The target is a site-specific integrase from Polaribacter, possibly just one domain of it: MEKLTTLFLEERIHRKSSKILIKFNFNKKLLAFIRSIKGMYWSATLTAWYIEKSPENLELIYSSFKGLAIINNDKLNNNTKQQRNFNEGQKQLLNGYFKYLKGKRYSESTIKTYTFFVADFIDFHATKELVALTNRSVEEFLEVVFIKRNYSVSSQRQFISALKIFINYCPETNINDLVLERPKKSRKLPSVLSQE

The starting binder is a nanobody, numbered sequentially along its chain: QVQLVETGGGLVQAGGSLRLSCAASGSTSSIMMMGWFRQAPGKEREFVATIYWNGGSAYYADSVKGRFTISRDNGKNMVYLQMHSLKPEDTAIYYCAAILPTSGSSDEDADYWGQGTQVTVSS

Structure prediction before any mutation:
């Protein structure tokens, strides 16, 4: 399997508006592709490619580089994080999950945290149908999130807990609850993080 | 519009070191990345290392990580490839390359190339 190059995204104010900055390791296909994107410019000063920040351009980046690169968006500001563009089915799904958590009498803090993690997971796989979600889909999400946000073992355990409840609420996925594992304490996954 | 001249190649025994230099001239303010590529006899040209012209972030092929270091000197428009722990399989013509944000055309990995400098590593 060919290793995918990582695109590093960062939000930055440049020329009076928010831009998405893009950097990546040398890759001939990615370079040719990014040169062809309308509205994408190179900044020697920022040492990055940039495009106007908008929901449309965020979706363009995610959809365009799907299968070509791994997106690292650690440096997109959480207070200005991308607007999620859920379709009506996805909105109904997430609202139902929220109500399901309330019905189980979880604390407001837990409901907020769990719904946030599951929304991120659905958004990460926004173009996949629920039946296409597998344990590999979970592993892919964890690898990106763990690298991008330097998440603690505690945060990853919370995500796994939220996902186990989601699977019970939404049995349409092919995610097997019994094989979901919590990340090991304090060690990075060396094969993913150390190979750059 | 960009001219690249490599120096520093030669013959070295396995385990030895060499430092390659690349002088850039012309429209150098347009350069996004500088890099080194190599071509062994009978093989396709392959990526070795690149560095952003302004920011200094460097990237390496897996086969050379930990042994080679790319660096630049902004004041002299120079890019260097410091090679350590050389192996016979590092024997190749090493090309300096410049990559611009816009391309005129091409299936090439880079927009401008030097003439190349031979590195030969004897066993």
């Amino acid at each position: 399997m060919e290793k995918l190059t990582t695109l590093f995204l960062e939000e930055r104010i440049h020329r009076k508006s928010s831009k998405i900055l893009i950097k990546f390791n040398f890759n001939k296909k990615l370079l040719a592709f990014i040169r062809s994107i309308k509205g994408m410019y190179w900044s020697a000063t920022l040492t990055a490619w940039y495009i106007e920040k908008s929901p449309e351009n965020l979706e363009l980046i995610y959809s365009s580089f799907k299968g070509l690169a791994i997106i690292n968006n650690d440096k997109l500001n959480n207070n200005t994080k991308q607007q999620r563009n859920f379709n009506e089915g996805q909105k109904q799904l997430l609202n139902g999950y929220f109500k399901y958590l309330k019905g189980k009498r979880y604390s407001e803090s837990t409901i907020k945290t769990y719904t946030f993690f599951v929304a991120d997971f659905i958004d990460f796989h926004a173009t996949k149908e629920l039946v296409a979600l597998t344990n590999r889909s979970v592993e892919e999400f964890l690898e990106v999130v763990f690298i991008k946000r330097n998440y603690s073992v505690s945060s990853q355990r919370q995500f796994i807990s939220a996902l186990k409840i989601f699977i019970n609420y939404c049995p349409e996925t092919n995610i097997n609850d019994l094989v979901l594992e919590r990340p090991k304490k304090s060690r990075k996954l060396p094969s993913v993080l150390s190979q750059e | 519009q960009v001219q690249l001249v490599e120096t520093g190649g030669g013959l070295v025994q396995a385990g030895g070191s060499l430092r390659l230099s690349c002088a850039a001239s012309g429209s150098t303010s347009s350069i996004m990345m500088m890099g080194w590529f190599r071509q062994a006899p009978g093989k396709e040209r392959e990526f070795v290392a690149t560095i952003y012209w302004n920011g200094g972030s460097a990237y390496y092929a897996d086969s050379v990580k930990g042994r080679f270091t790319i660096s630049r000197d902004n004041g002299k428009n120079m890019v260097y490839l410091q090679m350590h722990s050389l192996k016979p399989e590092d024997t190749a013509i090493y090309y300096c390359a410049a990559i611009l944000p816009t391309s005129g055309s091409s299936d090439e990995d880079a927009d401008y190339w030097g003439q190349g400098t031979q590195v030969t590593v004897s066993s």

The target's loop residue F26 lies against the binder's F37, F47, T50 and I99, while its strand residues W42 and W49 meet the binder's M32 and P101. CDR3 also makes hydrogen bonds and salt bridges to the target's helical K28 and R35. All structures and binding effects here are computed estimates that would need experimental confirmation. Each mutant is built on the reference, the best design so far, and compared with it.

How does M32P+N54D rate for affinity: positive, negative or null?

Negative, by prediction. The binder's M32, in CDR1, packs against the target's L31, W42 and W49, and N54, in CDR2, hydrogen-bonds to the backbone of target A44. The mutant has no reliable pose. Proline's short reach or aspartate's charge could be responsible.

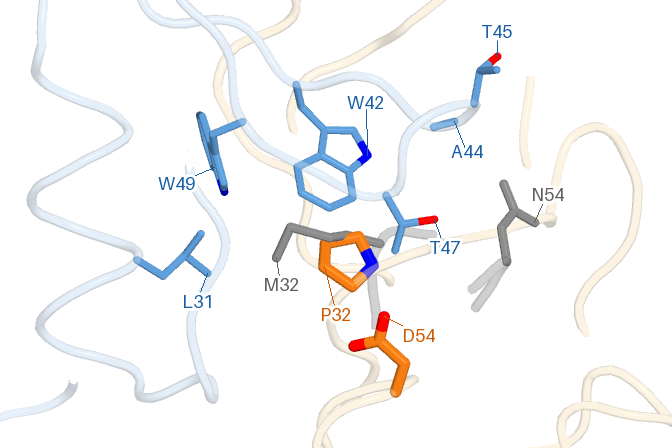
M32P+N54D near target L31, W42, A44 and W49, with old side chains gray, new ones orange and target residues blue. In every panel, a dashed line is a polar contact in that particular model; some don't hold up in repeat predictions, and the text doesn't count them.

If the reference acquires P101L, which way does binding move?

Downward, the prediction says. P101, in CDR3, rests on the target's W42 and W49, and its backbone hydrogen-bonds to target R35. With leucine, the placement becomes uncertain. Proline's rigid ring may hold the loop in shape for these contacts.

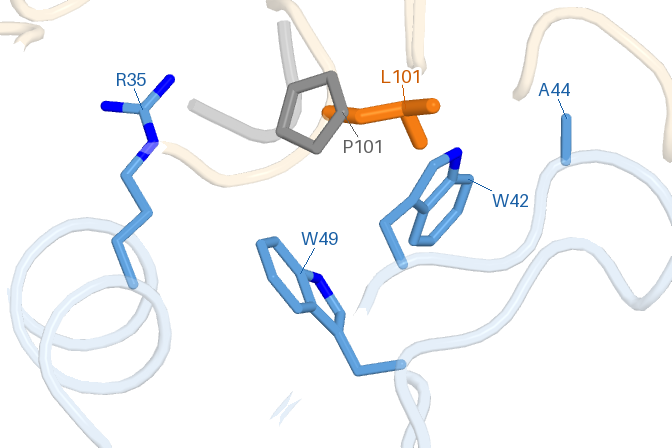
P101L overlaid on the earlier pose, with target R35, W42 and W49.

Is Y59D worth pursuing for binding?

Yes, it is predicted to bind better. In CDR2, the tyrosine lies against the target's F24 and N25. Aspartate keeps only N25, while the binder's M33 gains contact with target F26. A smaller side chain may let this loop of the target settle in differently. Y59D joins the reference.

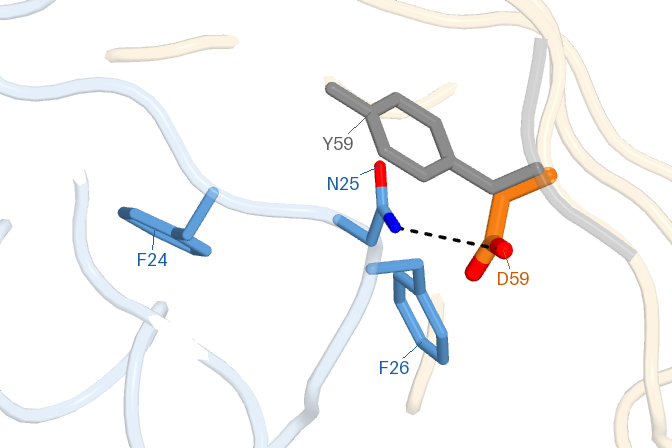
Y59D with target F24, N25 and F26.

Could you tell me whether M32R+S103Q makes a weaker or a stronger binder?

Far weaker, as modelled, and without a dependable pose. S103, in CDR3, only grazes the target's R35, whereas M32 sits against its L31, W42 and W49. Putting a charge into that hydrophobic patch is the likelier problem, though the mutations are not tested separately.

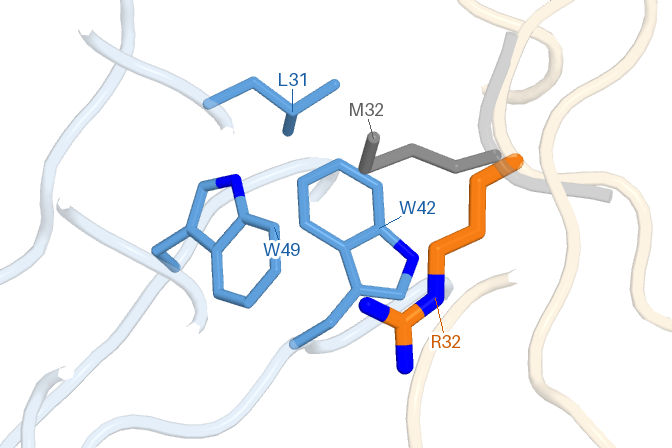
M32R overlaid on the earlier pose, with target L31, W42 and W49.

Can I order N54I without worrying about binding?

No, binding is expected to drop. Isoleucine cannot make asparagine's hydrogen bond to the backbone of target A44, and it merely brushes A44 and T47. The binder's D109 picks up packing and a salt bridge with target K28, apparently too little to compensate.

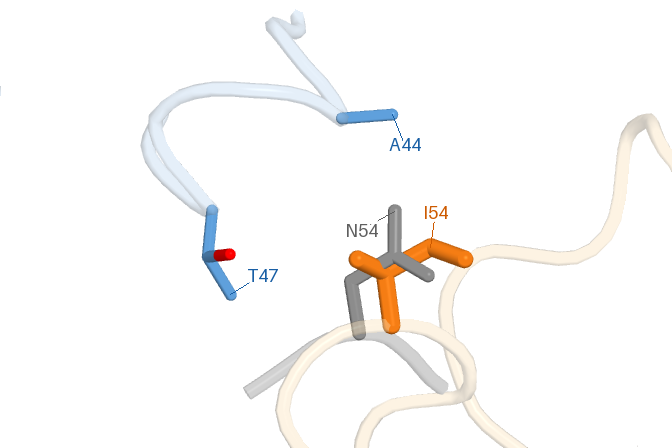
N54I with target A44 and T47.

Would Y52G be a gain or a loss?

A large predicted loss. In the current reference, this CDR2 tyrosine packs against the target's W42 and T47 and hydrogen-bonds to the backbone of its F24. Glycine removes the side chain and may loosen the loop, and no convincing pose emerges.

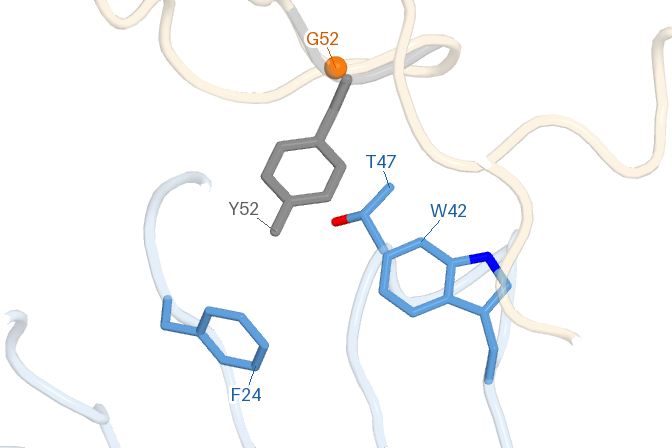
Y52G with target F24, W42 and T47.

Is D109G positive, negative or null for affinity?

Null, by prediction. Although CDR3's D109 forms a salt bridge in the starting design, in the reference it only skims the target's F26 and K28. Glycine likewise skims them, along with L31. The binder's D107 loses its backbone hydrogen bond to K28 at little apparent cost. The reference stays unchanged.

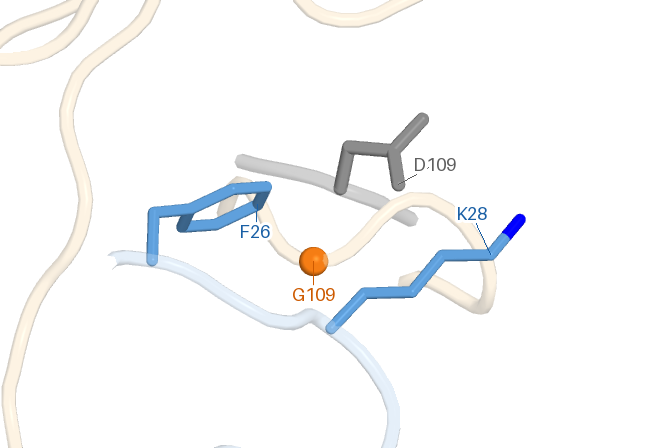
D109G with target F26 and K28.

Suppose the reference takes on T50L+I99T: where does binding go?

Sharply down in the model. T50 in CDR2 and I99 in CDR3 both press on the target's F26, and the mutant cannot be placed with confidence. Leucine may crowd the ring, or the smaller, more polar threonine may cover it poorly.

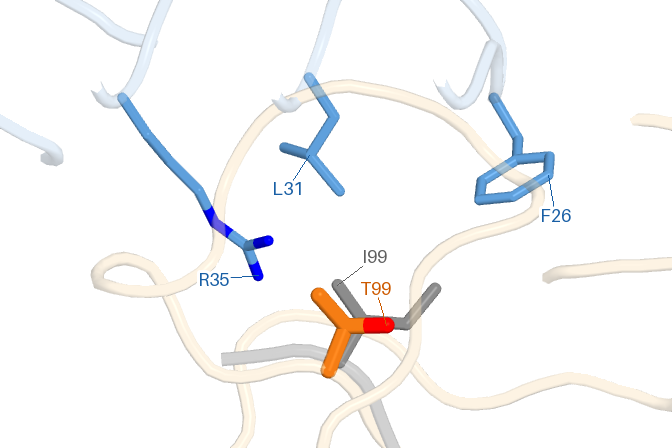
I99T overlaid on the earlier pose, with target F26, L31 and R35.

Is D111Y worth following up?

Yes, predicted binding improves. This CDR3 position trades a salt bridge with target R35 for packing against target K28, whose long hydrocarbon stem suits an aromatic ring.

Other binder contacts shift too. E108 forms a salt bridge with K28, D59 hydrogen-bonds to the backbone of target F26, and D107 swaps its hydrogen bond with K28 for packing on target A32. Y52 loses touch with target T47. D111Y is carried forward.

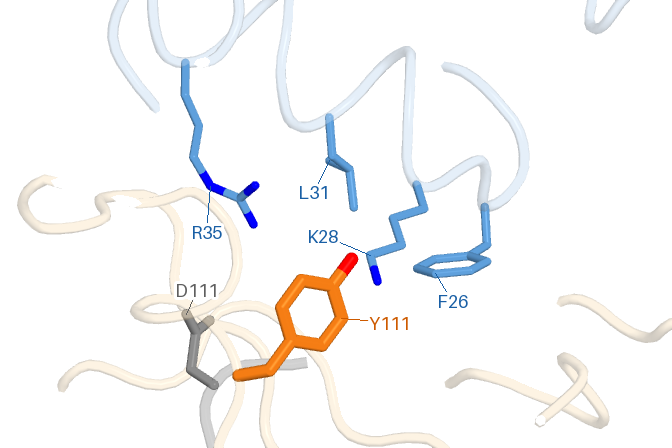
D111Y with target F26, K28, L31 and R35.

Might M32F strengthen the binder, or weaken it?

It weakens predicted binding greatly, leaving no trustworthy pose. Phenylalanine is hydrophobic like methionine, but its broad, rigid ring may not fit among the target's L31, W42 and W49, where a flexible chain can adapt.

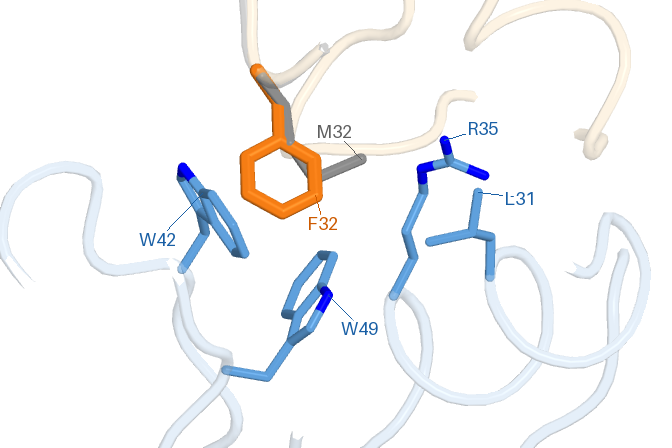
M32F overlaid on the earlier pose, with target L31, R35, W42 and W49.

Can I order Y52L+L100Y without worrying about binding?

Yes, binding is expected to improve. Leucine at 52 keeps the packing on target W42, suggesting that hydrophobic bulk is enough there. Tyrosine at 100, in CDR3, keeps the backbone hydrogen bond to target R35. These unchanged contacts do not explain the gain, and neither mutation can be credited alone. Both enter the reference.

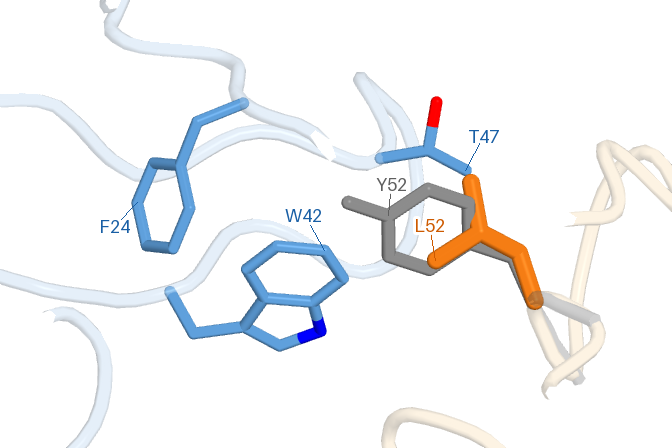
Y52L with target F24, W42 and T47.

Would D59K+I99F be a gain or a loss?

A large loss in the prediction, with the pose left uncertain. The binder's D59 packs against the target's N25 and F26 and hydrogen-bonds to the F26 backbone, while I99 meets F26 too. Lysine reverses the charge and phenylalanine adds bulk, so either could upset this site.

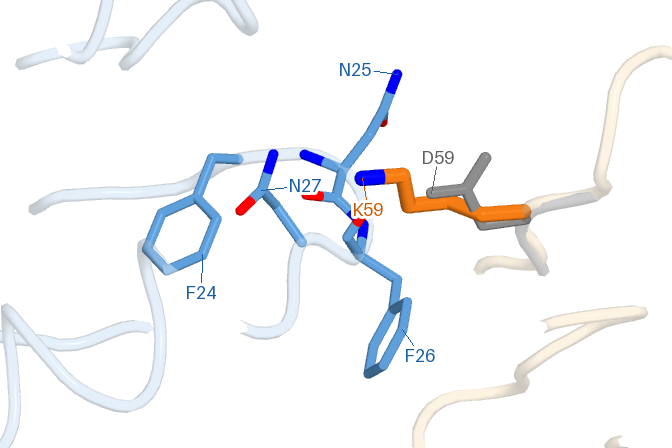
D59K overlaid on the earlier pose, with target F24, N25, F26 and N27.

How would you rate Y111S for affinity?

Strongly negative, as computed. Serine seems too short to replace tyrosine against target K28 and makes no lasting contact. The binder's M33, D107 and E108 also lose their respective contacts with the target's F26, A32 and K28.

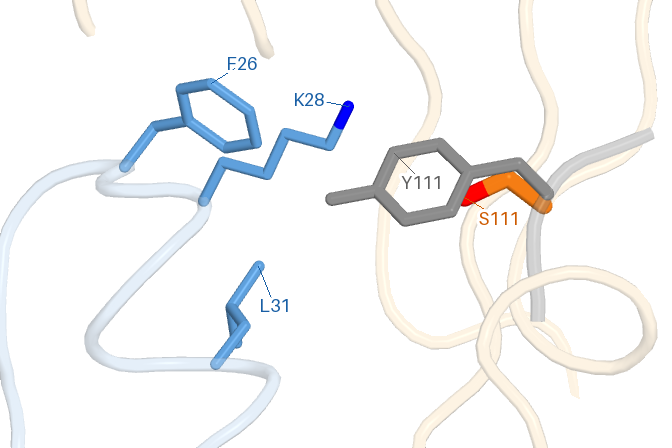
Y111S with target F26, K28 and L31.

Which way does binding move with Y111L?

Far downward, the model suggests. Leucine also fails to stay against target K28, and the binder again loses M33's packing on F26 and E108's salt bridge. Hydrophobicity alone seems insufficient, so tyrosine's reach or flat ring may matter.

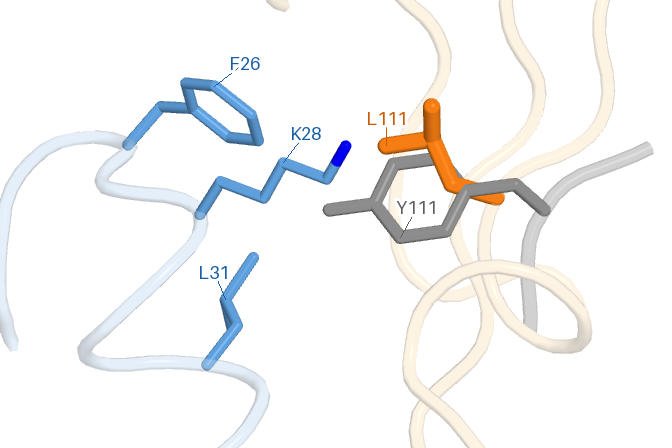
Y111L with target F26, K28 and L31.

Is Y111D worth pursuing?

No, it is predicted to bind much worse. Restoring aspartate recovers the salt bridge with target R35, and the binder's D109 now packs on K28. But tyrosine's packing disappears, along with the M33, D107 and E108 contacts also lost with serine. The ring may help organize the wider interface.

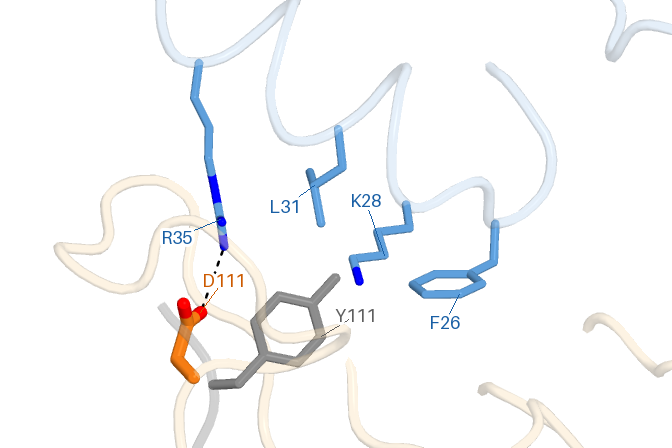
Y111D with target F26, K28, L31 and R35.

The best design overall carries Y52L+Y59D+L100Y+D111Y. It is predicted to bind far better than the start, with moderate confidence in its interface.

Its sequence is: QVQLVETGGGLVQAGGSLRLSCAASGSTSSIMMMGWFRQAPGKEREFVATILWNGGSADYADSVKGRFTISRDNGKNMVYLQMHSLKPEDTAIYYCAAIYPTSGSSDEDAYYWGQGTQVTVSS

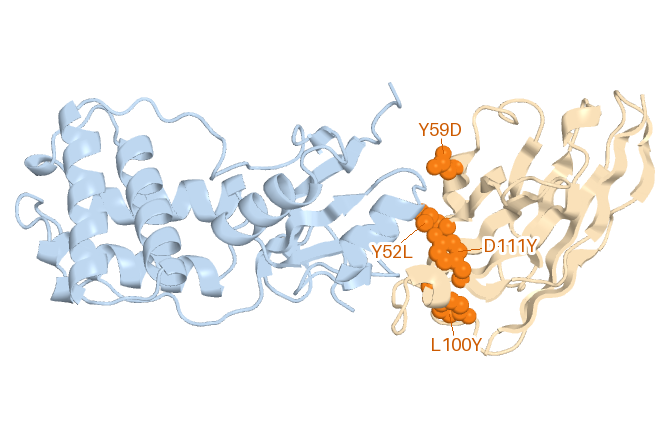
The final complex, with the target pale blue, the binder pale orange and side chains that differ from the start as orange spheres.

For this target, the predictions favor enclosing F26 with the binder's M33, F37, F47, T50 and I99, with aspartate at 59 bonding to its backbone. The target's tryptophan patch is best served by flexible methionine at 32, proline at 101 and a hydrophobic side chain such as leucine at 52. Polar anchors come from the binder's N54, reaching target A44, and the backbone of Y100 and P101, reaching target R35. At target K28, the predictions favor tyrosine at 111 alongside a salt bridge from E108, while position 109 tolerates glycine.

They disfavor phenylalanine at 32, glycine at 52, isoleucine at 54, leucine at 101, and serine, leucine or aspartate at 111. Proline or arginine at 32 and the changes tried around target F26 at 50, 59 and 99 that accompany predicted losses also call for caution, although those losses come only from paired mutations.